Interviewer: What chemical problem does this site pose?

Designer: The target, small archaeal modifier protein 2 from Haloferax volcanii, presents hydrophobic side chains among charged ones, next to a tail ending in two glycines. A binder must cover greasy surface while satisfying polar groups, and glycine offers only backbone to hold. All structures and binding outcomes here are computed, not measured.

Interviewer: The target sequence is: MNVTVEVVGEETSEVAVDDDGTYADLVRAVDLSPHEVTVLVDGRPVPEDQSVEVDRVKVLRLIKGG

The starting minibinder, with 85 residues, is: SNYDTENLTVRIGVLYLEDDRLLAAIAVYRKGKKVAEAAEEHPASEKIIRVRFTLDGKEYEVTFDKEDLSGDPDDEMPVTIRLLQ

The two are predicted to dock like this:
């Protein structure tokens, strides 16, 4: 399936994932680490290990708090 | 022992929305594993932002200054994590 991946403030890409593909797979496909971003669907975080059920997501880079 | 927040780290991001709103998103890690995520809408004019998350049946609050997010993504920013009772 093809998914539109908007990296917030950066590029928007079309990514092909397998039917069992996860949100983490989408993040890796745009060369980002799942540990350094959050994936948003309709303004809500989704678990990275969940199978992709939508055709459009936003990826938001996160800053470490310390 | 009283260590509810000692082993937690957070990562924080902000997405600006229309109508002077923003989405404040957090991811919470314990020992390198993501254990919670949350996102809340806040007024874009709000400087000190508080976002709540639940972990192990307890509610916590992350507090940060939005202006600290303008830094290098490779840096750290000040945050406070507080257990709510």
């Amino acid at each position: 399936m093809n998914v539109t991946v908007e990296v917030v403030g950066e590029e928007t890409s079309e990514v092909a994932v397998d039917d069992d593909g996860t949100y983490a797979d989408l993040v890796r496909a745009v060369d980002l680490s799942p540990h350094e971003v959050t994936v948003l669907v309709d303004g809500r975080p989704v678990p990275e290990d969940q199978s992709v059920e939508v055709d459009r997501v936003k990826v938001l880079r996160l800053i470490k708090g310390g | 022992s009283n260590y509810d927040t000692e082993n937690l780290t957070v990562r924080i991001g902000v997405l600006y929305l229309e109508d002077d709103r923003l989405l404040a998103a957090i991811a919470v890690y314990r020992k390198g594993k993501k254990v919670a995520e949350a996102a809340e809408e806040h007024p874009a004019s709000e400087k000190i932002i508080r976002v709540r998350f639940t972990l192990d049946g307890k509610e916590y609050e992350v507090t940060f200054d939005k202006e600290d997010l303008s830094g290098d993504p490779d840096d750290e920013m000040p945050v406070t994590i507080r257990l709510l009772q």

What does changing the binder by Y3S+M77I do?

Designer: Predicted affinity is about the same, so the start remains the baseline, the best design so far. Binder position 3 makes no lasting contact either way. In a binder loop, I77 lies against target I63 and keeps methionine's backbone hydrogen bonds to target K64 and G66.

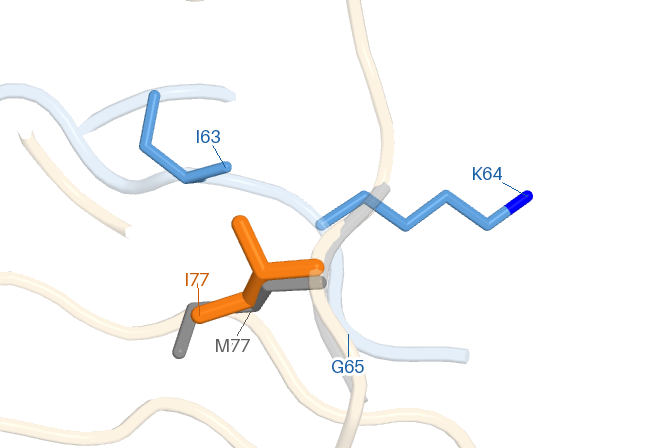
M77I is shown with the old side chain gray, the new one orange, and target I63, K64 and G65 blue. Throughout, dashed lines are the polar contacts of just the one model drawn; the discussion ignores those that don't recur across predictions.

Interviewer: What about R11V+G13S+E76Y?

Designer: It ranks far lower and is dropped. In the baseline's first strand, R11 lies along target E36 and L62 to K64, while G13 grazes target L60 to L62. Binder E76 meets the tail. The new complex cannot be modelled reliably, so contacts cannot identify the cause.

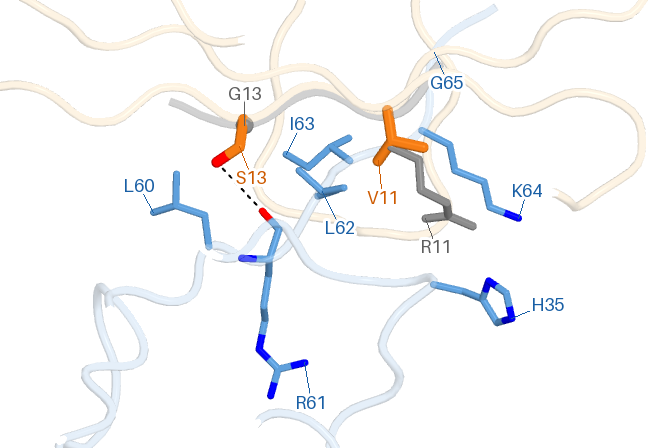
R11V+G13S appears with target H35 and L60 through G65.

Interviewer: And Y29T+A38M?

Designer: Predicted affinity rises, making this the baseline. On the binder's second strand, threonine gives up tyrosine's contact and hydrogen bond with target H35, while position 38 still only skims target P45. Binder K34 gains hydrogen bonds to the backbone of target P34 and V37, and binder P73 meets target R61. Removing the ring may make room for the lysine, though neither change is isolated.

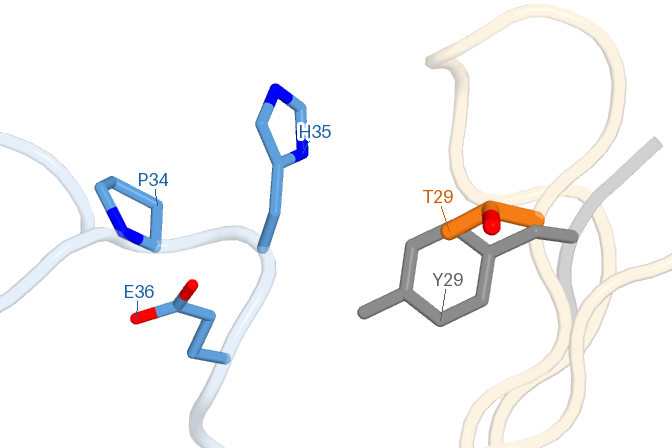
Y29T is shown beside target P34, H35 and E36.

Interviewer: How does V10A+I12A fare?

Designer: It is predicted to be tolerated, with no gain, and the baseline stays. These first-strand positions bond through their backbone to target G65 and I63, which alanine can also do.

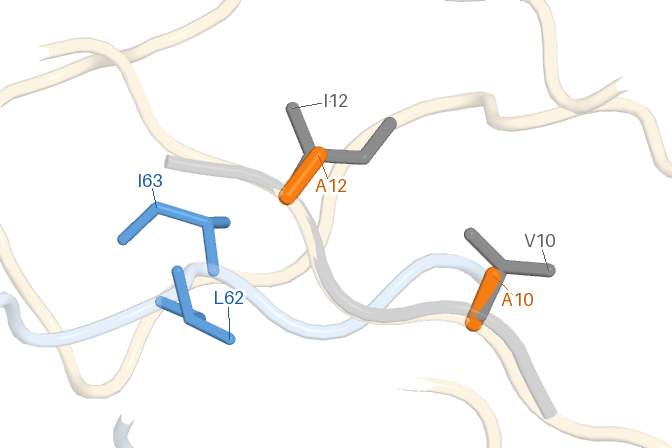
V10A+I12A is drawn with target L62 and I63.

Interviewer: What happens with G13Y+M38F?

Designer: Predicted affinity falls sharply, and neither is kept. No dependable complex emerges. Binder G13 lies close to target L60 to L62, where a ring may not fit, but phenylalanine near target P45 could also contribute.

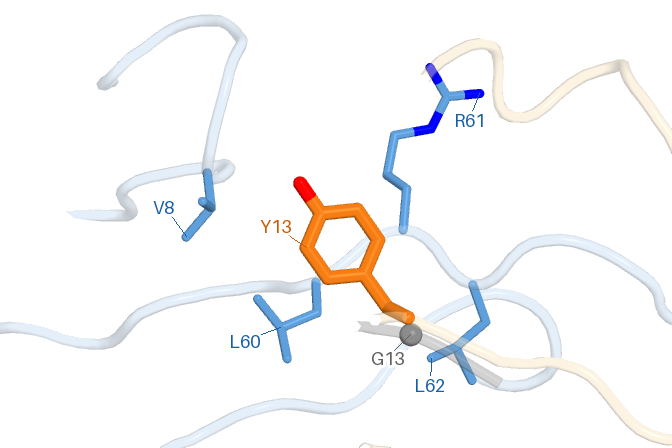
G13Y appears with target V8, L60, R61 and L62.

Interviewer: And M38V+P73W?

Designer: This design is predicted to bind slightly more tightly, and both changes carry forward. In a binder loop, proline touches target R61, whereas tryptophan spans R61 and I63. Binder L15 also gains contact with target L60. Since binder V38 remains marginal at target P45, the broad ring covering nonpolar surface is the likelier contributor.

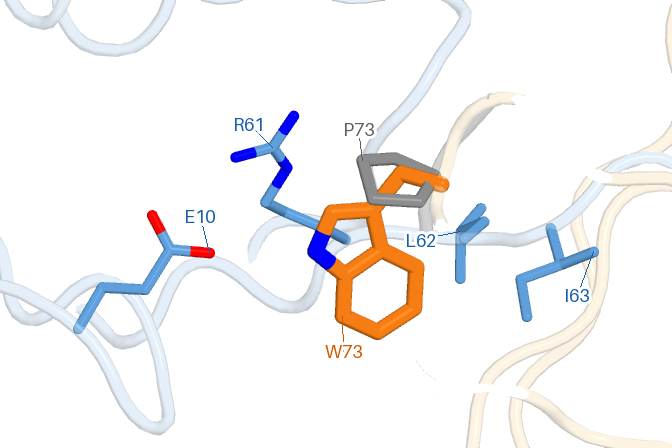
P73W is shown with target E10, R61, L62 and I63.

Interviewer: What does Y3S+E76T do?

Designer: The ranking hardly moves, so the baseline stands. Binder position 3 still has no stable partner, and threonine rests against target K64 as glutamate does. That suggests the negative charge at binder position 76 is dispensable.

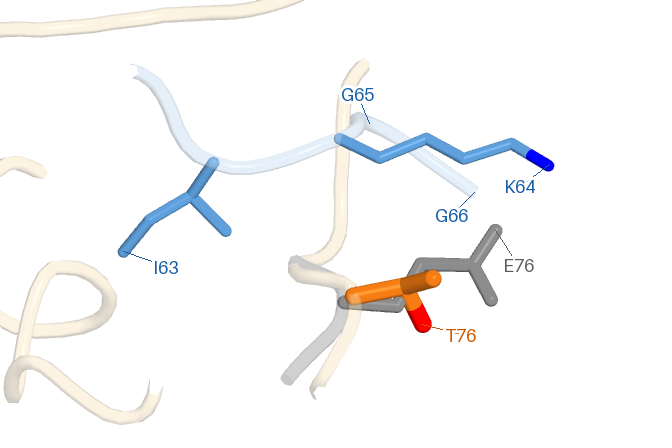
E76T is drawn beside target I63 through G66.

Interviewer: What about V10A+I12A on the present baseline?

Designer: Now it is predicted to weaken binding and is left out. Both alanines keep their backbone bonds, but binder W73 loses target I63, binder L15 loses target L60, and binder V79 loses its hydrogen bond to target G66. The larger side chains may support the packing around W73, so tolerance on one baseline need not transfer to another.

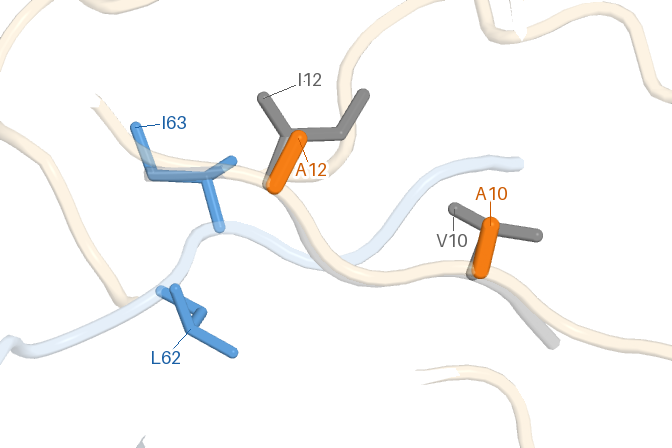
V10A+I12A appears beside target L62 and I63.

Interviewer: How does E37L+E76T+M77I fare?

Designer: It ranks slightly higher and becomes the baseline. On the binder's third strand, leucine trades a hydrogen bond to target T38 for contact with target P47, while retaining P45. Binder position 76 shifts from target K64 to G65, and I77 preserves methionine's contacts. A hydrophobic side chain suits proline rings, and the other changes appear in earlier neutral designs, so E37L plausibly helps, though it is not isolated.

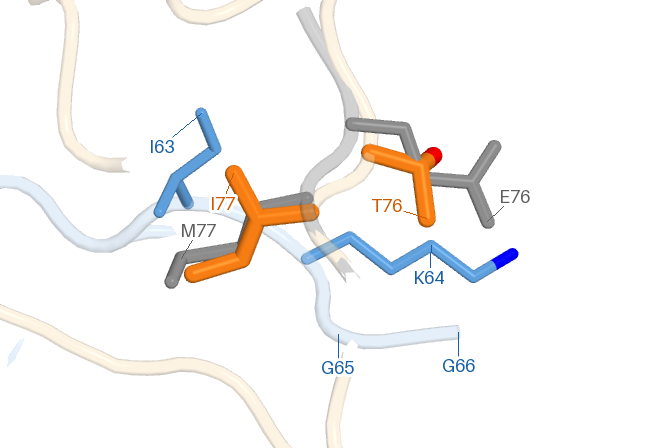
M77I+E76T is shown with target I63 through G66.

Interviewer: And A25W+L69W+I77W?

Designer: That is predicted to be severely damaging and is discarded. Where alanine hardly reaches the target, second-strand W25 hydrogen-bonds to target T38 and contacts L40, P45, L60 and L62. Both new loop tryptophans touch target I63. However, binder L15, L23 and L37 lose target L60, G43 and P45, respectively. The added bulk may displace existing packing.

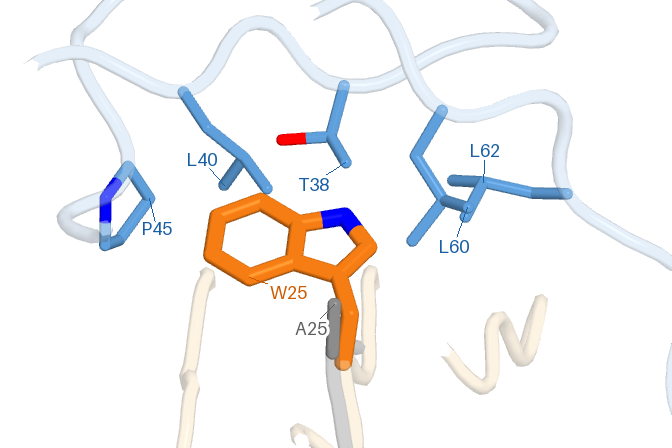
A25W appears among target T38, L40, P45, L60 and L62.

Interviewer: What about I12L+A27K?

Designer: Predicted affinity falls slightly, leaving the baseline in place. Binder L12 keeps the backbone bond. Second-strand A27 only brushes target L62, whereas lysine bonds to the backbone of target P34 and V37 and forms a salt bridge with E48. Binder K34 already serves those partners, so the gain may be redundant. Meanwhile, binder R11 loses target I63 and K64, and binder L15 loses target L60.

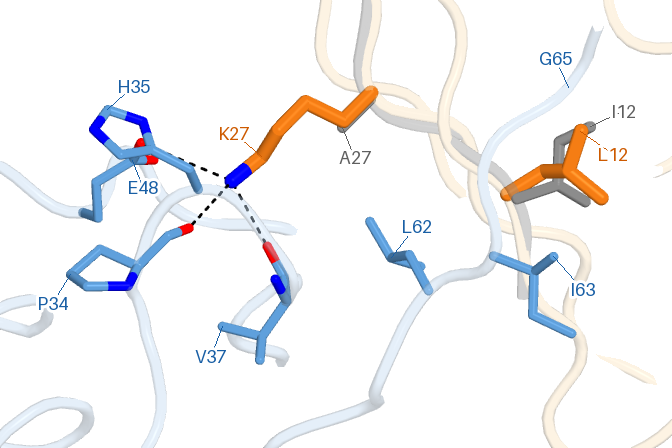
A27K+I12L is drawn with target P34, V37, E48, L62 and I63.

Interviewer: What does G13L+A39V do?

Designer: It ranks far lower and is dropped, with no trustworthy bound structure. Every design replacing binder G13 shares this result, suggesting little room beside target L60 to L62. Each carries other changes, however, and here enlarging binder A39 against target P45 may also hurt.

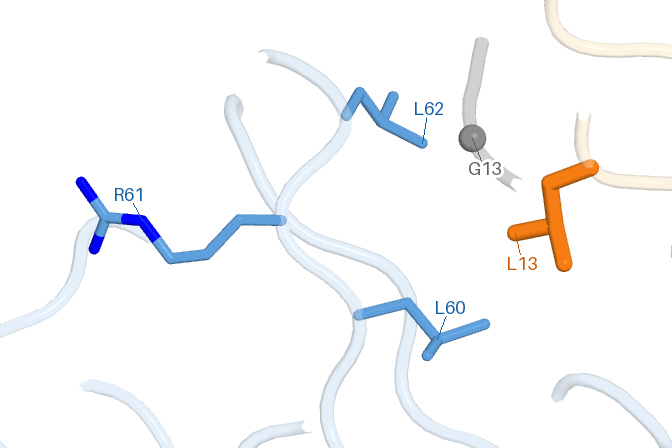
G13L is shown beside target L60, R61 and L62.

Interviewer: And G32N+L37V?

Designer: The design is predicted to bind more weakly and is not kept. Binder loop position 32 stays at the fringe of target H35. At binder position 37, valine holds target P45 but loses P47, suggesting that leucine's extra reach matters.

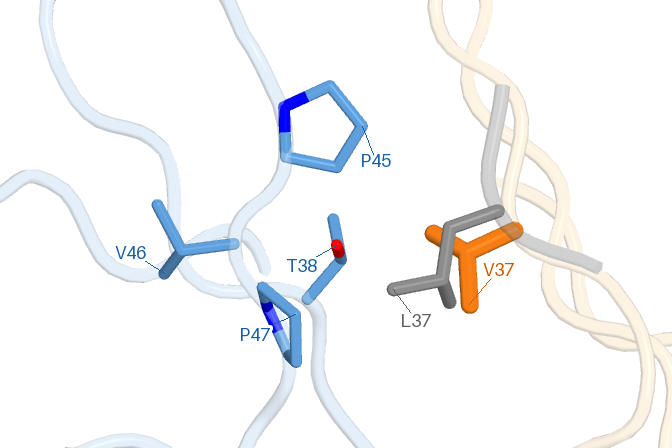
L37V appears with target T38, P45, V46 and P47.

Interviewer: How does I12A+A39V+T76I fare?

Designer: Predicted affinity falls steeply, so the baseline holds. Binder positions 12 and 76 keep their contacts. Third-strand V39 adds target L40 to alanine's contact with P45, while binder L23 loses L40. Branched valine may crowd this patch. Both designs containing A39V rank far lower, though I12A could share the blame here.

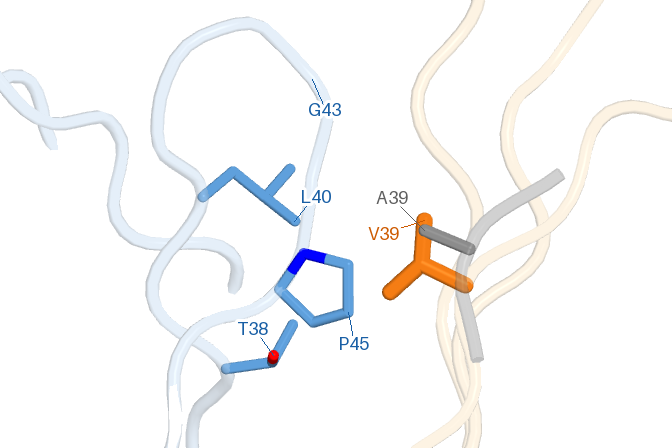
A39V is drawn with target T38, L40, G43 and P45.

Interviewer: What happens with T9Q+I12F+L15W?

Designer: It is predicted to weaken binding and is set aside. Along the binder's first strand, F12 adds packing against target I63 and G65, and W15 adds target L62 to V8 and L60. But binder Q9 loses threonine's contact with target K64, binder L23 moves from target L40 and G43 to L60, and binder T76 loses target G65. The rings may shift how the sheet sits.

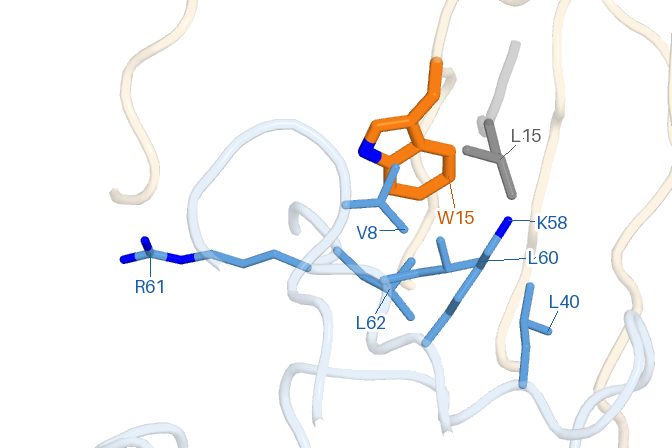
L15W is shown with target V8, L40, L60 and L62.

Interviewer: And I12P+L37V+W73P?

Designer: This ranks lower, and none carries forward. Binder P12 retains a backbone bond to target I63, although proline can only accept one. Binder V37 again misses target P47, and binder P73 gives up most of tryptophan's cover of target R61 to I63. Lost hydrophobic contact is a plausible cause.

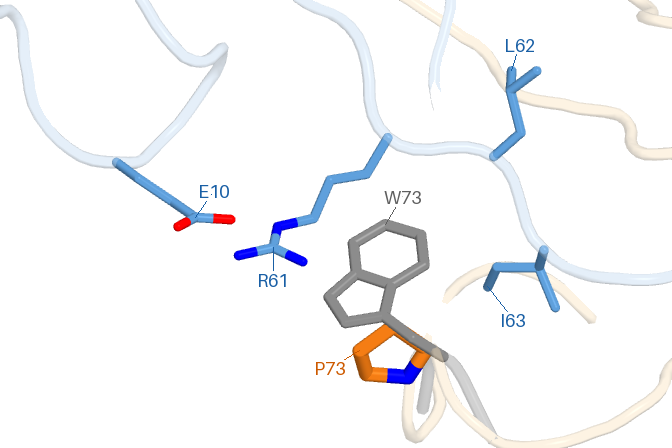
W73P appears beside target E10, R61, L62 and I63.

Interviewer: What about K34L+L69I?

Designer: Predicted affinity falls a little, and the baseline stays. Leucine on the binder's third strand loses lysine's salt bridge to target E48, its bonds to the backbone of target P34 and V37, and its contact with H35. Binder loop residue I69 sits more firmly against target I63, apparently without making up the loss.

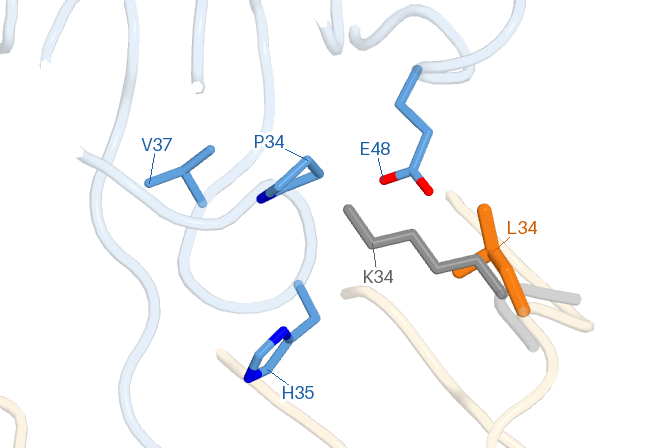
K34L is drawn with target P34, H35, V37 and E48.

Interviewer: Which design is best overall?

Designer: The one carrying Y29T+E37L+A38V+P73W+E76T+M77I, which ranks far higher than the start and has a confidently predicted interface. Its sequence is: SNYDTENLTVRIGVLYLEDDRLLAAIAVTRKGKKVALVAEEHPASEKIIRVRFTLDGKEYEVTFDKEDLSGDWDDTIPVTIRLLQ

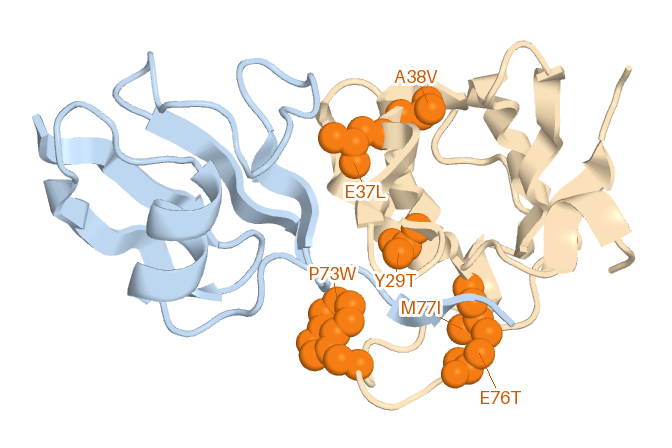
The whole complex shows the target pale blue, the binder pale orange, and side chains differing from the start as orange spheres.

Interviewer: What does this target want from a binder?

Designer: The predictions favor backbone pairing with the target's tail, I63 to G66, through binder positions 10, 12, 77 and 79, with R11's long side chain alongside. Methionine or isoleucine serves at 77, and V10 and I12 are best retained once W73 is present.

Around that pairing, they favor fitted hydrophobic side chains: binder L15 at target V8 and L60, binder L23 at target L40 and G43, binder L37 across target P45 and P47, and binder W73 over target R61 to I63. Lysine at binder position 34 supplies a polar anchor to target E48 and nearby backbone, perhaps helped by a small residue at 29.

Because the changes come in groups, individual preferences remain inferences. Still, the predictions argue against enlarging binder G13 or A39, shortening L37, or adding several large rings at once, since new contacts can cost the packing already in place.